Designing a minibinder against an L,D-transpeptidase-like protein

The surface this binder covered was a patch of strands and neighbouring loops on an L,D-transpeptidase-like protein from Pseudomonadota, where aromatic and aliphatic side chains lay among lysines. All structures and outcomes here came from prediction, so the effects on binding are presumably fair estimates, but none was measured.

Target sequence: MAKRIVVSLKDQQLVAYEGTKKAFTFDCMTGDADHPTDKGVFYIIWKSKNHVSKAYGVKMHFALFFTTDGKAIHQYHAPGFHVTRSLKKNASDWFGSHGCVRLQEEDAKRIYKWAQVKTSVTVI

Starting binder: QLKKMSPEDRRFLMLLIRALMNPKFPFSSPEEKRQKEQMILAYVKNGGGNFNFDKFVYDGDFQ

Co-folded model of the target and the binder:
Amino acid sequence: MAKRIVVSLKDQQLVAYEGTKKAFTFDCMTGDADHPTDKGVFYIIWKSKNHVSKAYGVKMHFALFFTTDGKAIHQYHAPGFHVTRSLKKNASDWFGSHGCVRLQEEDAKRIYKWAQVKTSVTVI
Amino acid sequence: QLKKMSPEDRRFLMLLIRALMNPKFPFSSPEEKRQKEQMILAYVKNGGGNFNFDKFVYDGDFQ
């Protein structure tokens, strides 16, 4: 079954599919208005389990890179994921991640193990 | 081996090369970059197709 990921900017949710079947539905936080997560069709090009971005000075564990400029689906490393997400503001702006899709740790682990290089990522 | 790759595999190879060559791509280390170079070379040598990318997952310095 073809694996694909859909990220809804409006819903702030990531859904993983195997064919037409939903494998996972996760809450996520995407980029802010100044550093948005770009809409479009992308593909996972690298996987990095314990990635540390020296350019951004942040941990990006369980990273699934899907853009050529290094945006990824990865673990959220600061406290207050649910509170920050529920405020519906730019949760990523004070942690330096520009346009990445951030997940709670357990969700990041699950999607990382499930996803393969070439898995599509559609941002709507 | 490039001439044996499908159009879809060539397009994906283009994405991999663009990321490798992009100075904005935030590699953790020279080792990560070298591993991704090796993945690209192996993918080309394989001619694309059903390639095992999992051999090239980067585990970082915490291994």

The 63-residue binder met the target with two helices and two loop regions. Its first helix lay against target Y43, I45, T68, V117 and K118, and the following loop reached target F65, G70 and H51. Its second helix covered target W46, and its tail ran beside target K47 to N50. Every edit was made to the binder, and each trial was built on and compared with the best design so far, the incumbent.

1. F12V+Q35R+F56Y+Y58F edited both helices and the tail. F12 had packed against target Y43, I45, V117 and K118, while Q35 and F56 had no lasting contacts. Y58 had touched target S48 and made backbone hydrogen bonds with target K47 and K49. The modelled interface improved, and this variant became the incumbent. V12 kept only target Y43 and K118, but F58 now packed on target W46, which R35 and Y56 also grazed. Binder D54 gained a salt bridge to target K47. Better coverage of the tryptophan may have helped, though no edit could be credited alone.

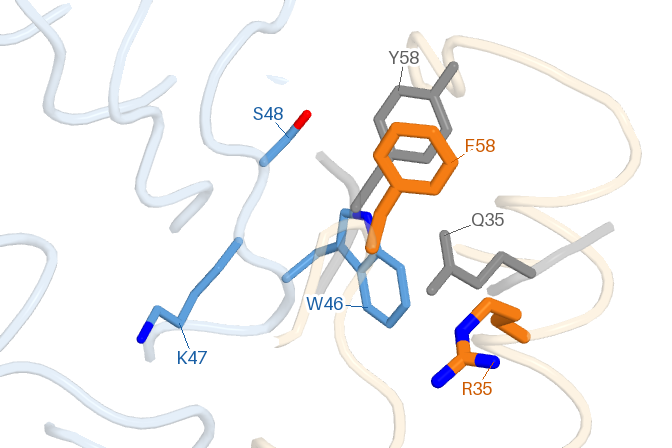
Y58F and Q35R beside target W46, K47 and S48, with old side chains in gray, new ones in orange and target residues in blue. Throughout, dashed lines are the polar contacts of just the one model drawn; the text goes by what most predictions agree on, which may be fewer bonds.

2. R11E+L15G changed the first helix, where R11 had brushed target Y43 and L15 had rested on target T68. Predicted affinity decreased sharply, and the binder could no longer be placed reliably. Glycine removes a packing side chain and tends to destabilize helices, a plausible cause that could not be separated from the charge reversal.

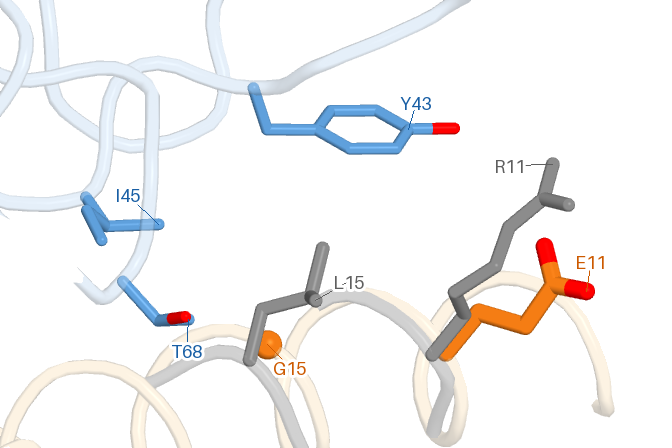
L15G and R11E overlaid on the earlier design's pose, near target Y43, I45 and T68.

3. K36F replaced a second-helix lysine that had lain against target W46 and hydrogen-bonded to the backbone of target I45. Predicted affinity increased, and the edit was carried forward. F36 packed on the same tryptophan, and binder F25 gained contact with target I45, although binder F58 lost touch with W46. A phenyl ring probably suited this nonpolar spot better than a flexible, charged chain, even at the price of a hydrogen bond.

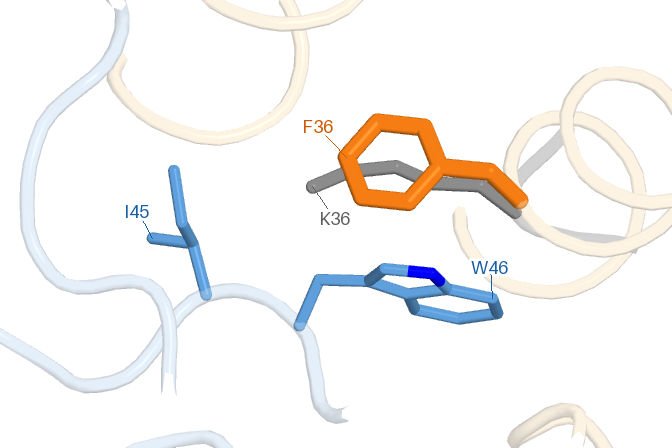
K36F beside target I45 and W46.

4. L16H+F25S made two hydrophobic positions polar. L16 in the first helix had touched target I45, and F25 in the following loop had spanned target I45, W46, F65, T68 and G70. The modelled interface deteriorated badly. H16 stayed against target I45 and hydrogen-bonded to its backbone, but S25 held on to nothing. Emptying the space filled by the ring likely cost more than a hydrogen bond could repay.

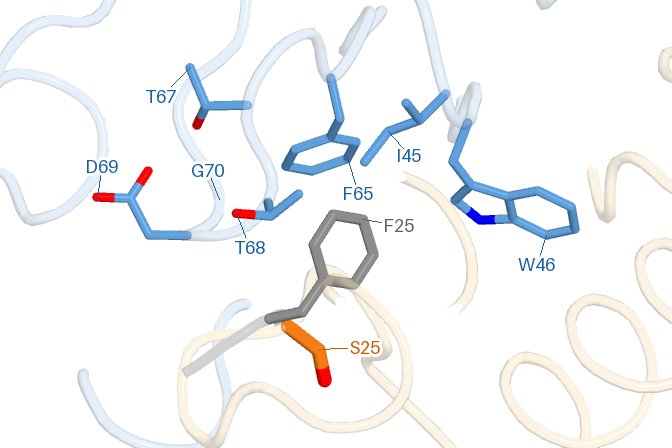
F25S with target I45, W46, F65 and the T67 to G70 stretch.

5. A19Y+R35W put a large aromatic residue on each helix. A19 had sat against target T68, and R35 had grazed target W46. There was a large decrease in predicted affinity, with no dependable binding pose. Tyrosine may have been too big for the alanine's space, but the tryptophan could also have been responsible.

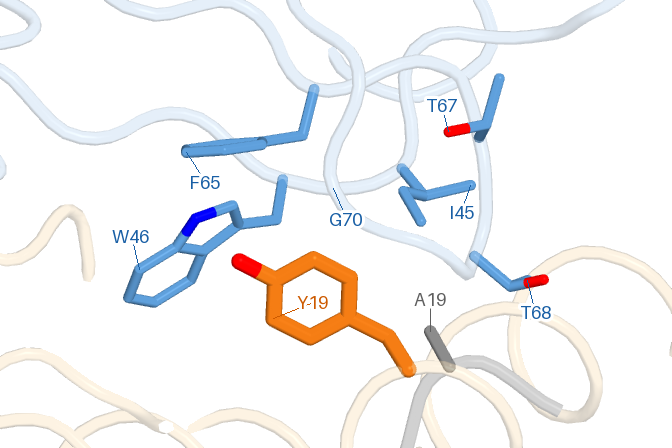
A19Y near target I45, W46, F65, T67, T68 and G70.

6. V57F enlarged a tail residue that had packed on target K47. The modelled interface deteriorated greatly. F57 touched target W46 and V117 as well as K47, yet the salt bridge from binder D54 to that lysine disappeared. The ring may have disturbed how the tail sat around the lysine, and its wider reach did not compensate.

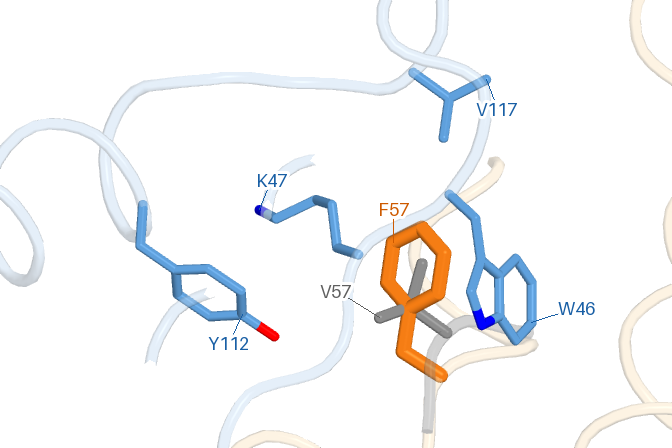
V57F with target W46, K47, Y112 and V117.

7. D9E+F36S lengthened the first-helix acid that had formed a salt bridge with target K118 and removed a second-helix ring that had covered target W46. Predicted affinity decreased steeply, leaving the binder's position uncertain. Serine offers far less packing surface than either phenylalanine or the original lysine, making it the likelier cause, although D9E was not tested separately.

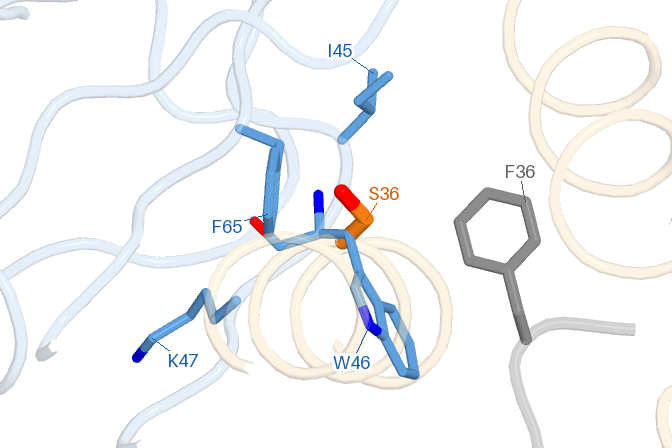
F36S overlaid on the earlier design's pose, beside target I45, W46, K47 and F65.

8. F25Y added a hydroxyl to the loop ring nestled among target I45, W46, F65, T68 and G70. This was enough for the modelled interface to deteriorate severely. The pose shifted, with Y25 hydrogen-bonding to target W46 and lying against target T68, D69 and G70, away from I45 and F65. The site apparently could not take the extra polar group with the ring in its old position.

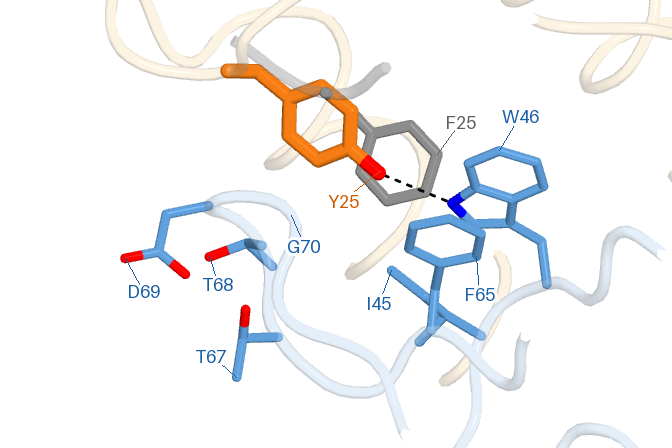
F25Y among target I45, W46, F65, T67, T68, D69 and G70.

9. E8D+V12D+S28A+F53Y touched the first helix and both loop regions. E8 and V12 had packed on target Y43 and K118, the backbone of S28 had hydrogen-bonded to target K54, and F53 had lain on target V117 and K118. Predicted affinity decreased heavily, and no trustworthy pose emerged. Placing a charge at position 12, beside a largely nonpolar patch, was one possible cause among several.

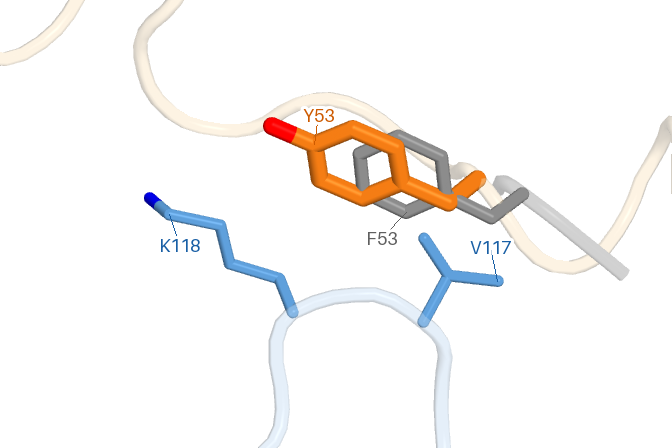
F53Y beside target V117 and K118.

10. K24N+F25I+S28E+G60W mostly reworked the loop between the helices. K24 had skimmed target D69, F25 had filled its site by target W46 and F65, S28 had bonded through its backbone to target K54, and G60 had no stable partner. The modelled interface deteriorated markedly. N24 packed on target D69 and E28 on target H51, while W60 found no steady contact. I25 retained only target I45 and F65, suggesting that a branched chain could not fill the space of a flat ring.

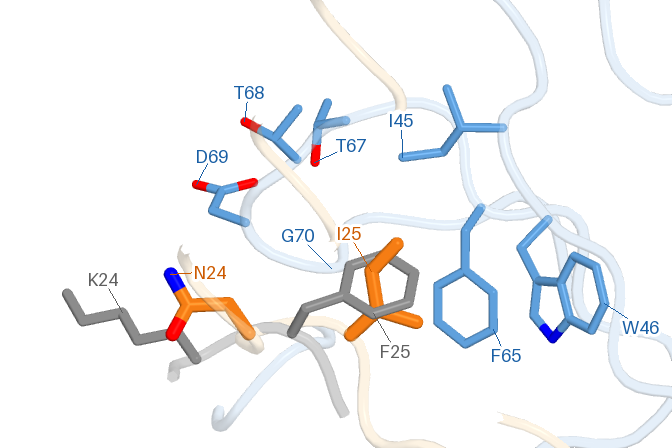
F25I and K24N with target I45, W46, F65 and T67 to G70.

11. R11M+A19I+S29G+F58D ranged from the first helix to the tail. R11 had packed on target Y43 and A19 on target T68, S29 had brushed target K54, and F58 had no persistent contact at this stage. Predicted affinity decreased by a wide margin. M11 stayed on target Y43, I19 added target I45, G29 had no steady partner and D58 grazed target K49. Binder E8 and V12 lost target Y43, and binder F25 lost target I45. The bulkier I19 may have crowded its neighbours, but the contacts did not single out a cause.

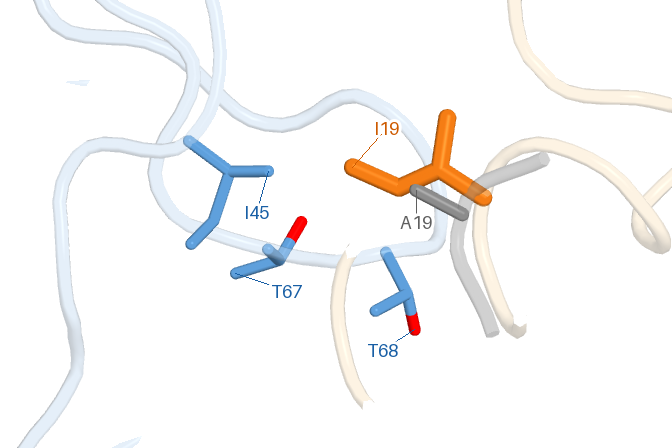
A19I near target I45, T67 and T68.

12. F36L+V57Y removed the helix ring that had rested on target W46 and added a ring in the tail, where V57 had touched target K47. The deterioration in the modelled interface was large, and no convincing pose remained. Since V57F had done poorly by itself, an aromatic residue at 57 may have been enough to explain this, leaving the effect of leucine at 36 unresolved.

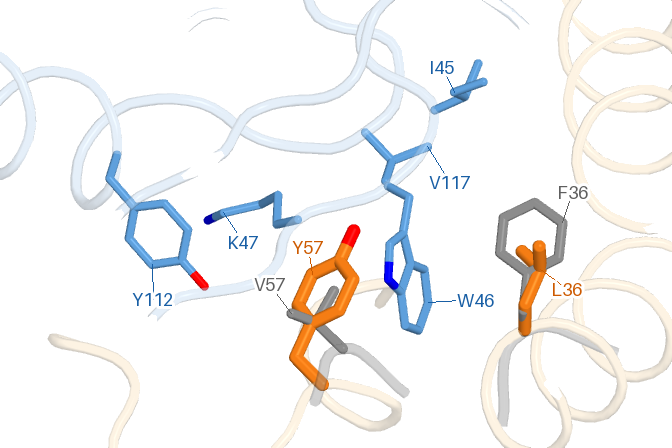
V57Y and F36L with target I45, W46, K47, Y112 and V117.

13. M39E put an acid in place of a second-helix methionine that had packed on target W46. Predicted affinity decreased drastically, and the binder had no well-defined placement. Burying a carboxylate against the tryptophan would probably mean shedding water without gaining a charged partner.

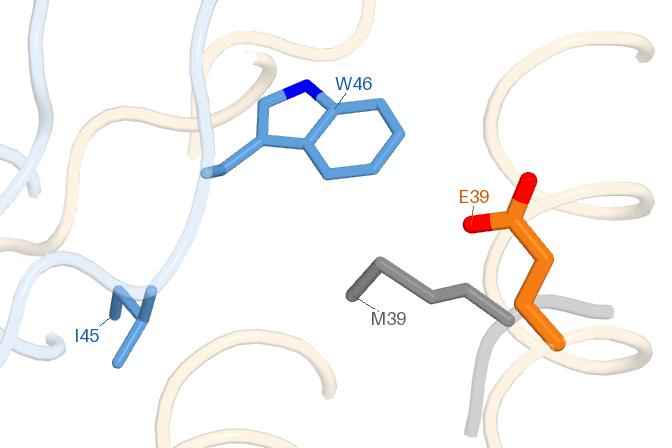
M39E overlaid on the earlier design's pose, near target I45 and W46.

14. F27R+S28N+V57T+F62W changed both loop regions. F27 had grazed target K54, to which the backbone of S28 had hydrogen-bonded. V57 had packed on target K47, and F62 had brushed target N50. The modelled interface deteriorated, though less dramatically. R27 and N28 kept the links to target K54, and N28 added a hydrogen bond to target H51. W62 reached target K49, Y112 and K113, while T57 traded target K47 for W46. These mostly added contacts did not explain the decline.

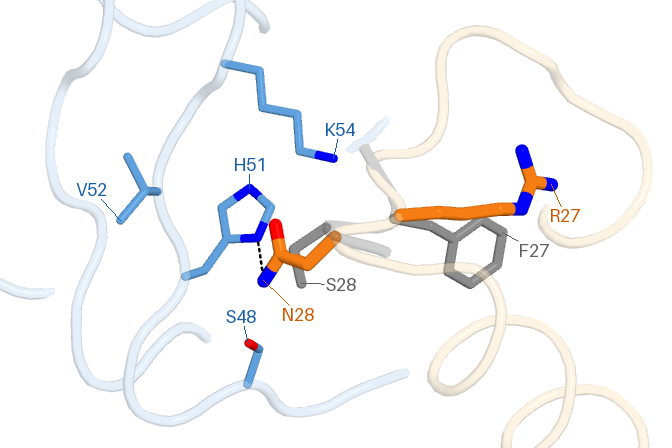
S28N and F27R with target S48, H51, V52 and K54.

15. L16Y+F27L altered a first-helix leucine that had lain on target I45 and a loop ring that had skimmed target K54. A large decrease in predicted affinity followed. Y16 reached target V117 as well as I45, and L27 packed on target W46, but binder E8 and L15 lost their target contacts. As with histidine earlier, a polar ring at 16 may have unsettled the first helix, though neither was tested alone.

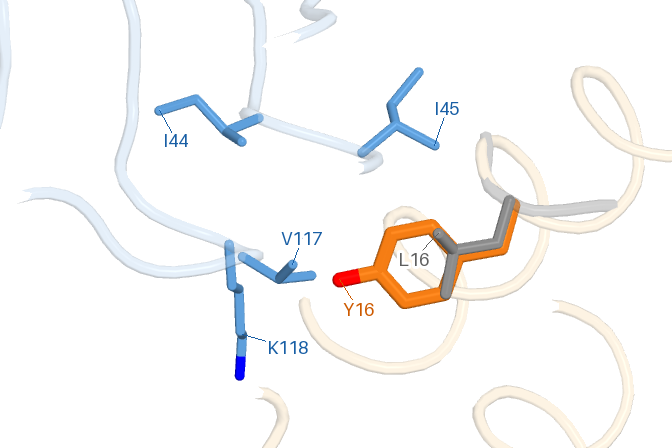
L16Y near target I44, I45, V117 and K118.

16. V12F+V57D restored the original ring in the first helix and placed an acid in the tail. V12 had touched target Y43 and K118, and V57 had packed on target K47. The modelled interface improved, making this the new incumbent. F12 regained target I45 and V117, while D57 kept the packing on target K47 and added a salt bridge to it. Binder E32 also gained hydrogen bonds to target W46 and H51. Fuller hydrophobic packing and charge pairing were both plausible contributors, and their shares could not be separated.

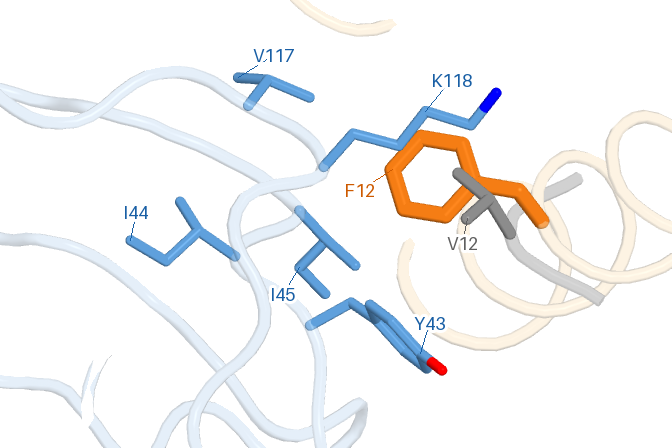
V12F with target Y43, I44, I45, V117 and K118.

17. A19P+P26S added a proline to the first helix and took one from the loop. A19 had touched target T68, while P26 had packed on target H51, F65 and G70, with a backbone hydrogen bond to H51. Predicted affinity was essentially unchanged, and the incumbent stayed. P19 added target I45, S26 kept only the hydrogen bond, and nearby binder loop residues picked up target D69. Gains and losses may have cancelled.

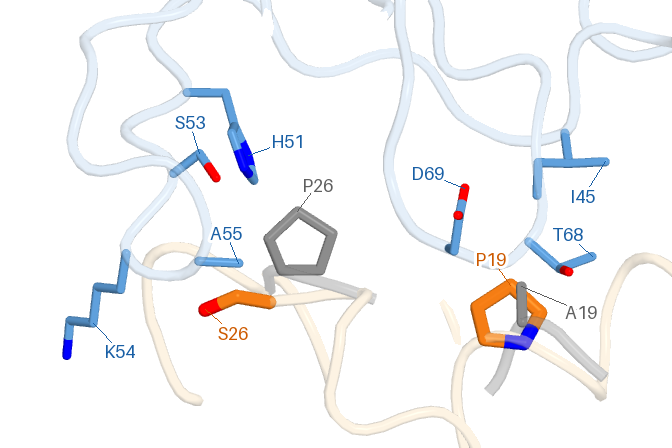
P26S and A19P with target I45, H51, S53, K54, A55, T68 and D69.

18. K24Y+F25L+F27Y+Q63N changed the central loop and the last residue. K24 had brushed target D69, F25 had spanned target I45, W46, F65, T68 and G70, and F27 had grazed target W46 and H51. Q63 had no regular partner. Predicted affinity decreased. Y24 and N63 made no lasting contacts, and Y27 just reached target K54. L25 held only target F65 and G70, which again pointed to incomplete filling of that site.

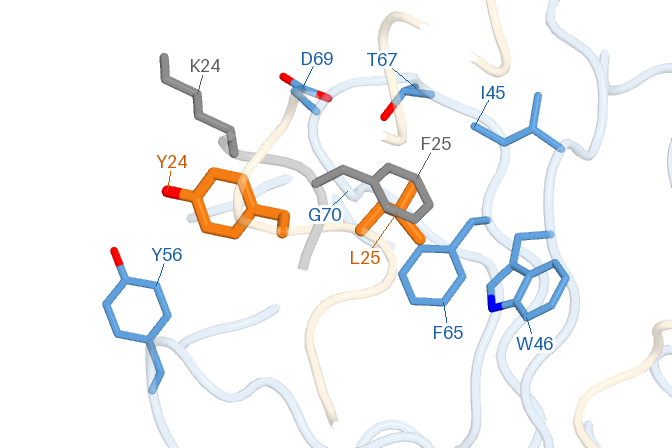
F25L and K24Y near target I45, W46, Y56, F65, T67, D69 and G70.

19. F12I+F25L made two rings aliphatic. F12 had covered target Y43, I45, V117 and K118 from the first helix, and F25 had occupied the loop's site around target I45, W46 and F65. The modelled interface deteriorated sharply. I12 kept only target Y43 and K118, L25 kept only target W46, and binder P26 came off target F65 and G70. Valine at 12 had been tolerated in earlier incumbents, so losing F25 was the likelier cause, perhaps compounded by both residues letting go of target I45.

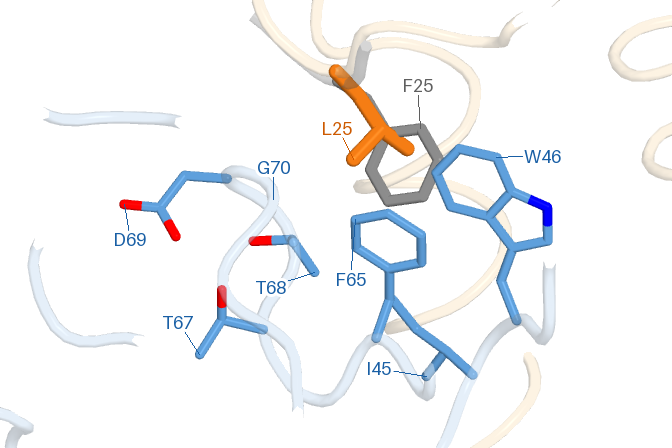
F25L beside target I45, W46, F65 and T67 to G70.

The best design overall came from trial 16, and its predicted affinity was far higher than the starting binder's. It carried Q35R+K36F+F56Y+V57D+Y58F, with position 12 back at phenylalanine. Only K36F had been shown to help the prediction on its own.

Final binder: QLKKMSPEDRRFLMLLIRALMNPKFPFSSPEEKRRFEQMILAYVKNGGGNFNFDKYDFDGDFQ

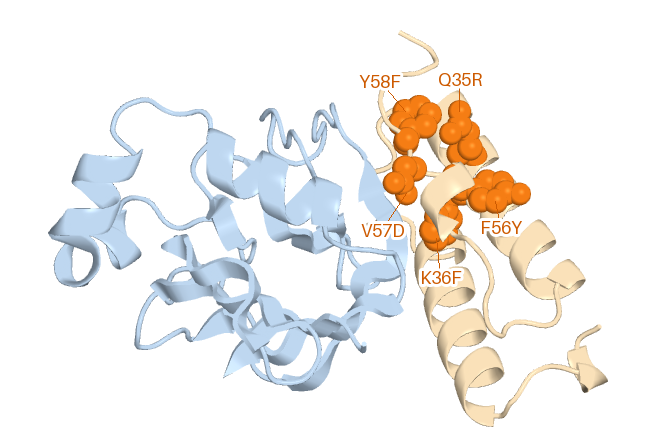
The whole final complex, with the target in pale blue, the binder in pale orange and side chains that differ from the start as orange spheres.

For this target, the predictions favored hydrophobic cover over target W46 and I45, with polar partners around the edges. The clearest preferences were phenylalanine at binder 25, reaching target F65 and G70, and phenylalanine at 36 and methionine at 39, both on target W46. The best design also used F12, L16 and F53 across the patch formed by target Y43, I45, V117 and K118, and compact A19 against target T68. At the rim, binder D9 and D57 paired with target K118 and K47, E32 hydrogen-bonded to target W46, S48 and H51, and the backbone of F58 bonded to target K47 and K49.

The predictions argued most directly against tyrosine at binder 25, an acid at 39 and phenylalanine at 57. Less directly, since other edits came along, they disfavored smaller residues at 25 and 36, polar rings at 16, glycine at 15 and bulky residues at 19. Extra contacts often accompanied a poorer modelled interface, so the favored approach was to preserve the fit of the hydrophobic centre and place acids beside the target's lysines.